# Mutational analysis of a nanobody designed against a Nif11-like precursor

The target was a Nif11-like leader peptide family natural product precursor from Treponema primitia.

Target sequence: MAMHSAIEFIDRIRRDRSFRIAGYSVNTPEQFSAWIKAAGYNFTAGEIDDAFRVILLKAADEEAAEEIKEIRQWYTLQAQGMRS

Starting nanobody, numbered sequentially along the chain: QVQLVESGGGSVQAGGSLRLSCAASGSVSSLAVMGWFRQAPGKEREGVAALVVSTGYTYYANSVKGRFTVSLDNAKNTVYLQMNSLKPEDTALYYCAAIKRTSGGQSDDFGLLYWGQGTQVTVSA

Modelled complex:
Amino acid sequence: MAMHSAIEFIDRIRRDRSFRIAGYSVNTPEQFSAWIKAAGYNFTAGEIDDAFRVILLKAADEEAAEEIKEIRQWYTLQAQGMRS
Amino acid sequence: QVQLVESGGGSVQAGGSLRLSCAASGSVSSLAVMGWFRQAPGKEREGVAALVVSTGYTYYANSVKGRFTVSLDNAKNTVYLQMNSLKPEDTALYYCAAIKRTSGGQSDDFGLLYWGQGTQVTVSA
């Protein structure tokens, strides 16, 4: 059970631009999953969905909430879709 | 929709304890996350604690970890915030918040966010 890992991953994406840019470099869902695990994170799809909700609830203002929504959109595209 | 009503705020001396309650009513069967945030005068809002309804997972801000405990009574749809070892820095208006999962759309499926009116907590030195 790695709910805390999902929250830490999202927090890392928010605070570490180099880490976020590295995520843009992966091209397949398999590479994306491997990159997450190599960085030390481990969570299920349900856990990451709930982690986004926890962090949205914590958001201090509308700008923070919008950032969290944008990160989730990016995560969903990377986790599900291949980019041609 | 969902209505959230906070109670339990008040004044205590540093080192004291308070327990906040937040009763949820209305369409509560699909609540996904419940929690608390706070705002002190002249400061930005700070998320304090959250609880995932389905799993009981809890998350805390570093500033309150080890001192505050969030819990849920599912039968009453009531979330609690037990605040121990209170410090003057904890003085704030405390808001209950909840995210209700929507049953329909998937494109922005965080759900709907609700909050209460707030309850004042004052901690004197």
């Amino acid at each position: 059970m790695a709910m805390h890992s999902a929250i830490e991953f999202i927090d890392r994406i928010r605070r570490d631009r180099s880490f976020r840019i590295a995520g843009y470099s992966v091209n397949t869902p398999e590479q994306f999953s491997a990159w997450i695990k190599a960085a030390g994170y481990n969570f299920t799809a349900g856990e990451i969905d709930d982690a986004f909700r926890v962090i949205l609830l914590k958001a201090a203002d509308e700008e923070a909430a919008e950032e969290i929504k944008e990160i989730r959109q990016w995560y969903t595209l990377q986790a599900q879709g291949m980019r041609s | 929709q969902v209505q959230l009503v906070e109670s339990g705020g008040g004044s205590v001396q540093a080192g004291g304890s308070l327990r906040l309650s937040c009763a949820a009513s209305g369409s509560v069967s699909s609540l996904a996350v419940m929690g608390w945030f706070r705002q002190a005068p002249g400061k930005e809002r700070e998320g304090v604690a959250a609880l995932v309804v389905s799993t009981g997972y809890t998350y805390y801000a570093n500033s309150v970890k080890g001192r505050f405990t969030v819990s849920l009574d599912n039968a009453k749809n009531t979330v609690y915030l037990q605040m121990n070892s209170l410090k003057p820095e904890d003085t704030a208006l405390y808001y209950c918040a909840a995210i209700k999962r929507t049953s329909g759309g998937q494109s922005d499926d965080f759900g709907l966010l609700y909050w209460g009116q707030g309850t004042q907590v004052t901690v004197s030195a």

All structures were computed, and each change in binding reflects how a model rated the predicted interface, not a measurement.

(1) A98K with F110H, both in CDR3, was predicted to weaken binding, and the starting design remained the incumbent. The nanobody's Phe110 had lain against target Phe52, Arg53, Leu56, Ile68, Lys69 and Arg72, with a backbone hydrogen bond to Arg53, while Ala98 only grazed target Leu57. The variant could not be placed reliably. A smaller, more polar ring may suit this partly hydrophobic patch poorly, although the added lysine could also have been responsible.

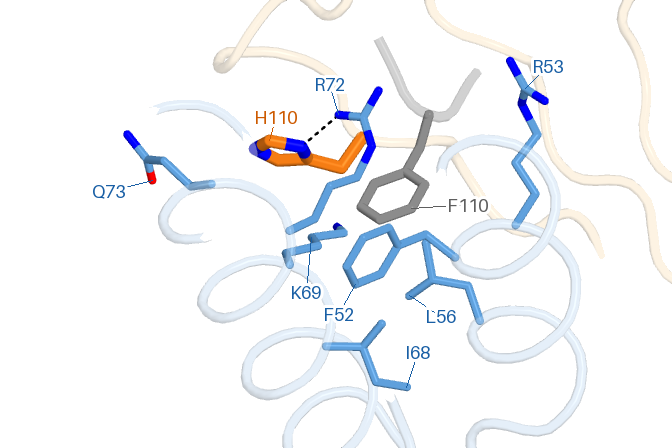
F110H is shown near target Phe52, Arg53, Leu56 and Arg72, with the old side chain gray, the new one orange and target residues blue. These views use one predicted model apiece and draw its polar contacts as dashes; the text goes by what most predictions agree on, which may be fewer bonds.

(2) G35D in CDR1 with D109S in CDR3 scored below the incumbent. Both original residues were marginal to the interface, Gly35 near target Leu57 and Asp109 near target Arg53 and Arg72. No dependable binding mode emerged. Crowding a polar side chain in beside a leucine may have been costly, but the sparse contacts did not settle the cause.

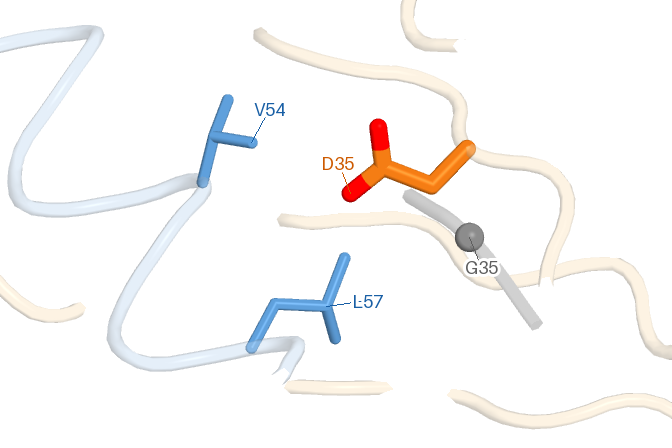
G35D is shown with target Val54 and Leu57.

(3) The combination of M34E, Y59L, D109S and F110A was predicted to be deleterious. Tyr59 in CDR2 had contacted target Ile7, Val54 and Lys58 and hydrogen-bonded to the lysine, which a leucine side chain cannot do. Alanine removed the ring at position 110, whereas Met34 and Asp109 had made little contact. The modelled complex was uncertain, and no single mutation could be blamed.

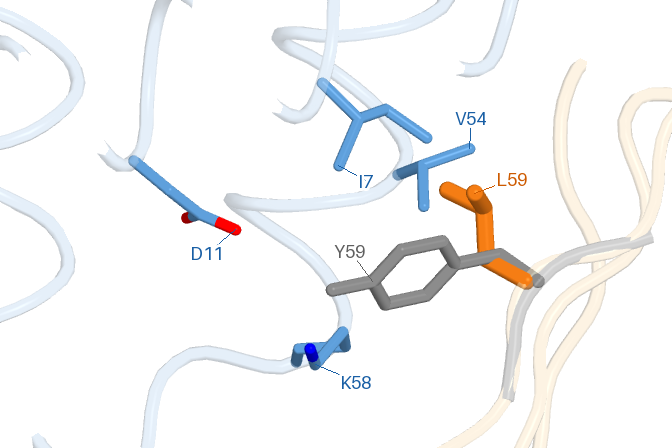
Y59L is shown near target Ile7, Val54 and Lys58, with the variant superimposed on the earlier design's pose.

(4) I99W with F110E was predicted to bind worse, with no reliable placement on the target. Ile99 in CDR3 had fitted against target Arg53, Leu56 and Leu57, where tryptophan may have been too bulky. Glutamate at 110 might have complemented the nearby basic residues of the target, but it gave up a broad nonpolar surface.

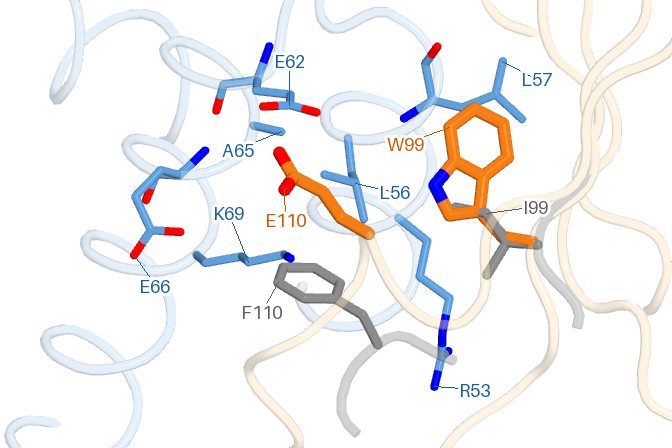
F110E and I99W are shown near target Arg53, Leu56, Leu57 and Lys69, with the variant overlaid on the earlier pose.

(5) D109E with F110E also scored below the incumbent, leaving the starting design in place. Its binding mode was again unresolved. Because the exchange at the peripheral position 109 was conservative, loss of Phe110 was the likelier cause. The target's Arg53, Lys69 and Arg72 apparently did not make an acidic residue an adequate substitute for the ring.

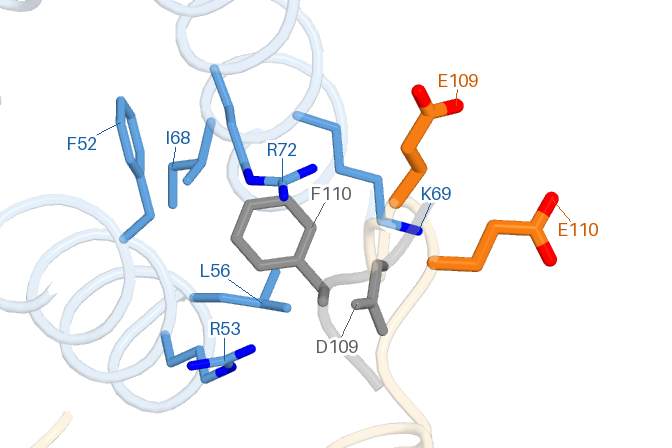
F110E and D109E are shown near target Phe52, Arg53, Lys69 and Arg72, with the variant overlaid on the earlier pose.

(6) G105Y with G111L was predicted to strengthen binding greatly, and this variant became the incumbent. Neither CDR3 glycine had made a persistent contact. Tyr105 now rested against target Thr76 and Gln80 and formed a backbone hydrogen bond to Arg72. Leu111 settled among target Phe52, Arg53, Leu56, Lys69 and Arg72, much of the patch that Phe110 had contacted in the starting design.

Elsewhere, the nanobody's Phe110 gained contact with target Asp49, and framework Glu44 with target Ala60. Tyr59 lost its contact with target Ile7 and its hydrogen bond to Lys58, and Ile99 lost target Leu57. The improvement plausibly came from burying more surface, including the aliphatic stems of arginine and lysine, and perhaps from stiffening the loop. The two mutations' contributions were not separated.

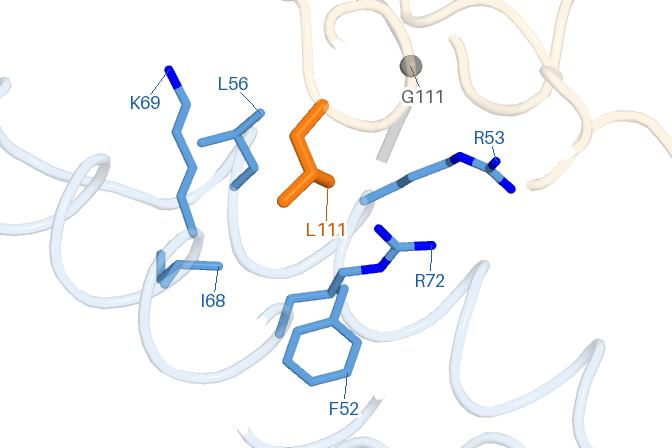
G111L is shown among target Phe52, Arg53, Leu56, Lys69 and Arg72, with the old binder superimposed on the new pose.

(7) Y59L, R101F, Y105Q and L111F together scored far below the new incumbent, and the model found no convincing complex. The variant replaced both newly installed residues, removed Tyr59 from target Val54 and Lys58, and gave up a salt bridge between Arg101 in CDR3 and target Asp50. With so many contacts altered, the loss could not be apportioned.

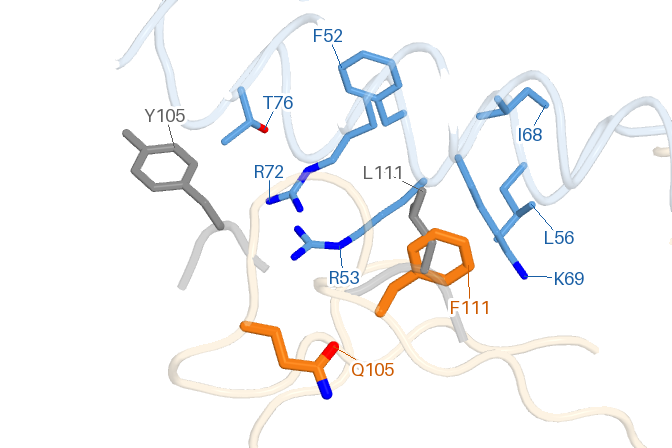
L111F and Y105Q are shown near target Phe52, Leu56, Arg72 and Thr76, with the variant overlaid on the earlier pose.

(8) A variant carrying I99V, T102G, Y105A and L111I was predicted to bind much worse, and its position on the target was uncertain. Valine shortened the side chain facing target Arg53 and Leu56, alanine removed the ring beside target Thr76 and Gln80, and isoleucine moved the branch point at 111. Thr102 had only brushed target Arg53. The result suggested that hydrophobicity was insufficient without the appropriate size and shape, though added flexibility from glycine may have contributed.

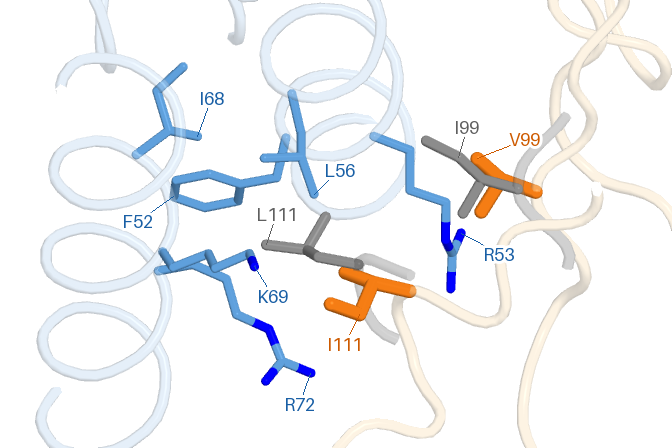
L111I and I99V are shown with target Phe52, Arg53, Leu56 and Arg72.

(9) R101N alone was predicted to be neutral and was not carried forward. Arg101 had paired with target Asp50 but also lay close to the like-charged target Arg53. Asn101 retained only a faint contact with Arg53. The lost attraction and the relieved repulsion may have cancelled, or both may have been weak.

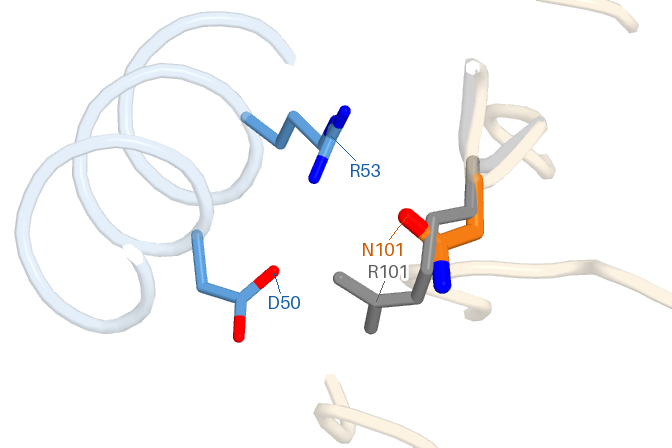
R101N is shown with target Asp50 and Arg53.

(10) The single CDR2 mutation Y57W was predicted to be beneficial and was retained. Tyr57 had contacted target Met3 and Ile7, and Trp57 kept both while also reaching target Val54. The larger indole probably covered this nonpolar helical surface more completely. The variant prevailed even though Tyr105 lost contact with target Gln80.

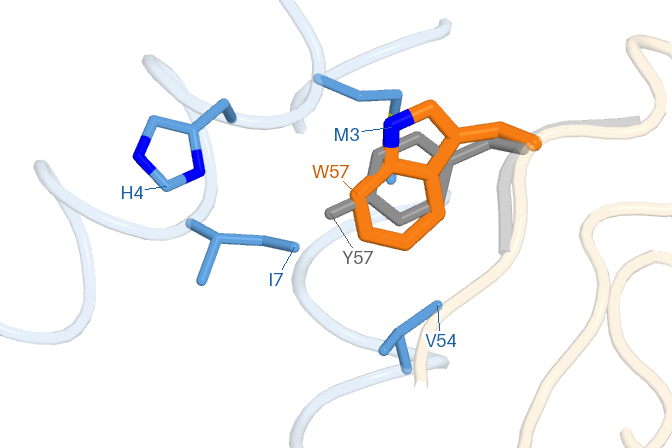
Y57W is shown with target Met3, His4, Ile7 and Val54.

(11) K100P, R101K, Q106Y and L113M, all in CDR3, together scored above the incumbent and replaced it. Tyr106 contacted target Thr76, whereas Gln106 had had no stable partner, and Met113 preserved the leucine's contact with target Leu57. Pro100, like the lysine before it, scarcely met target Arg53. Lys101 remained positive but no longer made the close like-charge approach to that arginine.

Phe110 lost its backbone hydrogen bond to target Arg53, and Leu111 lost target Leu56. The extra aromatic contact, reduced repulsion or a loop stiffened by proline could each have outweighed these losses, but none was tested alone.

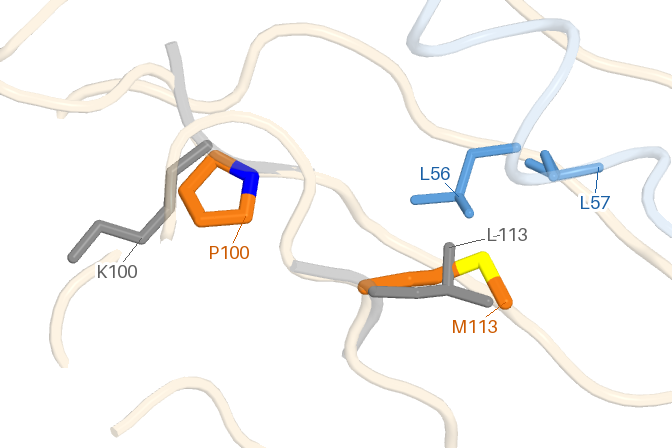
L113M and K100P are shown with target Leu56 and Leu57.

(12) W57T with P100E was predicted to weaken binding sharply, and no credible pose was obtained. Threonine was probably too small to span target Met3, Ile7 and Val54 as Trp57 had, consistent with the advantage of tryptophan over tyrosine. Pro100 had hardly engaged the target, but replacing it may also have changed the shape of CDR3.

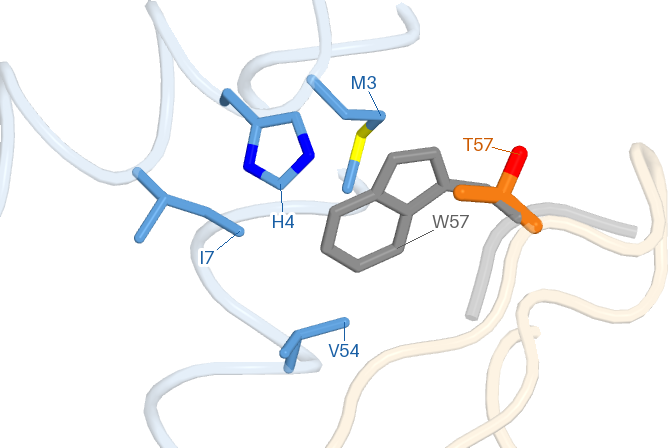
W57T is shown near target Met3, Ile7 and Val54, with the variant overlaid on the earlier pose.

(13) D108I left predicted binding essentially unchanged and was not adopted. Neither aspartate nor isoleucine at this CDR3 position made lasting contact with the target, although Leu111 regained target Leu56. Added hydrophobicity seemed to offer little where there was no target surface to cover.

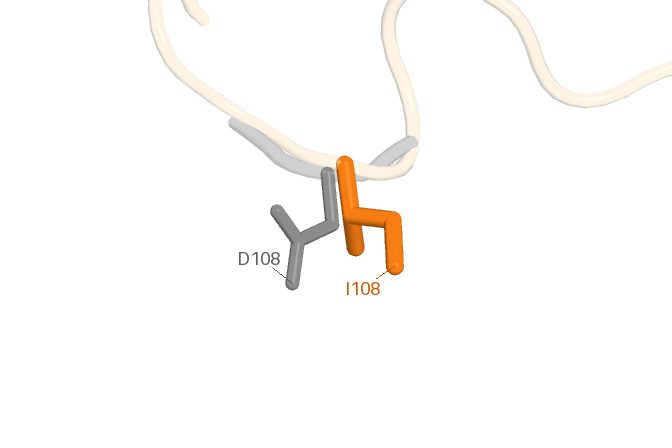
D108I is shown with no target residue near enough to be drawn.

(14) G35N with Y105M was predicted to be strongly deleterious, leaving the binding mode undetermined. In the incumbent, Tyr105 lay against target Thr76 and Arg83 and kept its backbone hydrogen bond to Arg72. Flexible methionine may have been a poor substitute for the flat ring. Alternatively, asparagine may have crowded position 35 near target Leu57, as suspected for aspartate.

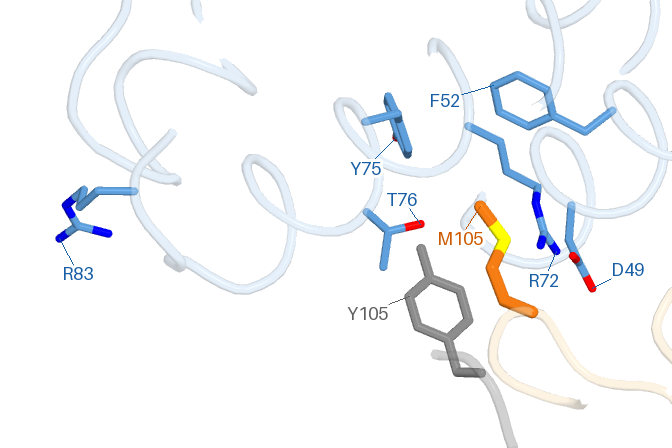
Y105M is shown with target Arg72, Tyr75, Thr76 and Arg83.

(15) L111H with L112N scored far below the incumbent. Leu111 had nestled against target Phe52, Arg53, Lys69 and Arg72, whereas His111 merely skimmed Lys69. Phe110 gained target Phe52 and lost Asp49. Position 112 had no consistent target contact in either form, so loss of the nonpolar anchor at 111 was the more direct explanation, although an effect of Asn112 on the loop was not excluded.

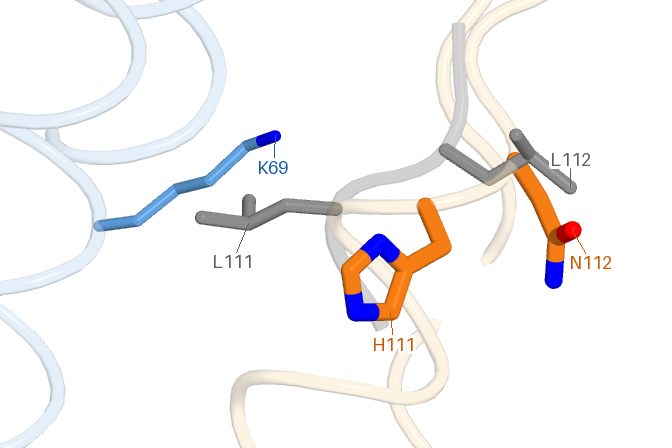
L111H and L112N are shown with target Lys69, with the old binder superimposed on the new pose.

(16) L111F on its own was predicted to bind worse. Phe111 kept target Lys69 and Arg72 and reached Leu56 and Ile68, but relinquished Phe52 and Arg53. The nanobody's Phe110 picked up target Phe52, and its Ala50 shifted from target Leu57 to Val54. These rearrangements suggested that the larger, rigid ring fitted the site less well than leucine.

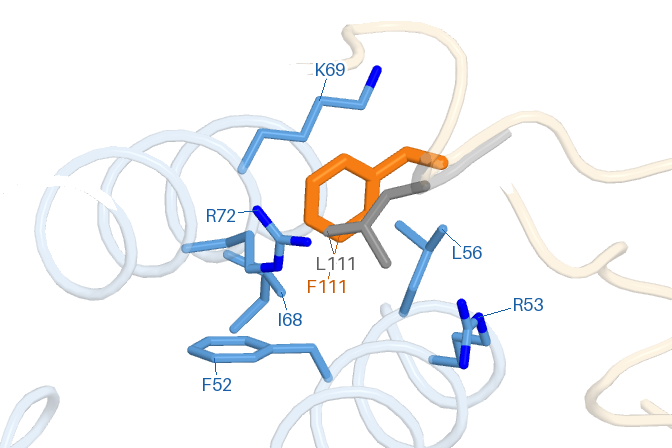
L111F is shown among target Phe52, Arg53, Leu56, Ile68, Lys69 and Arg72.

The best design overall was variant 11, which carried Y57W, K100P, R101K, G105Y, Q106Y, G111L and L113M. It scored far above the starting design, and its interface was predicted with confidence.

Final sequence: QVQLVESGGGSVQAGGSLRLSCAASGSVSSLAVMGWFRQAPGKEREGVAALVVSTGWTYYANSVKGRFTVSLDNAKNTVYLQMNSLKPEDTALYYCAAIPKTSGYYSDDFLLMYWGQGTQVTVSA

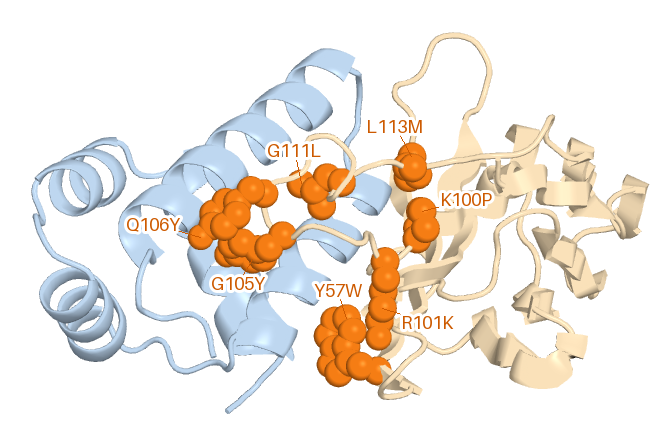
The final complex is shown with the target pale blue, the binder pale orange and the side chains that differ from the start as orange spheres.

The predictions favored well-fitted nonpolar and aromatic side chains against the target's helices, even around its basic residues. In the nanobody, Leu111 and Phe110 together covered target Asp49, Phe52, Arg53, Lys69 and Arg72, and Trp57 spanned target Met3, Ile7 and Val54. Tyr105 and Tyr106 extended the interface to target Thr76, with Tyr105 also engaging Arg72 and Arg83. Supporting contacts came from Ile99 at target Arg53 and Leu56, Met113 at target Leu57, Tyr59 at target Val54 and Lys58, and framework Arg45 at the backbone of target Ala59 and Ala60.

The clearest preferences, each isolated by a single mutation, were tryptophan over tyrosine at 57 and leucine over phenylalanine at 111. The combined variants argued, less directly, for keeping aromatic rings at 59, 105 and 110, isoleucine at 99 and glycine at 35, and for avoiding small or polar replacements at 57, 110 and 111. Little predicted benefit came from the salt bridge at 101 or from a hydrophobic residue at 108, away from the target.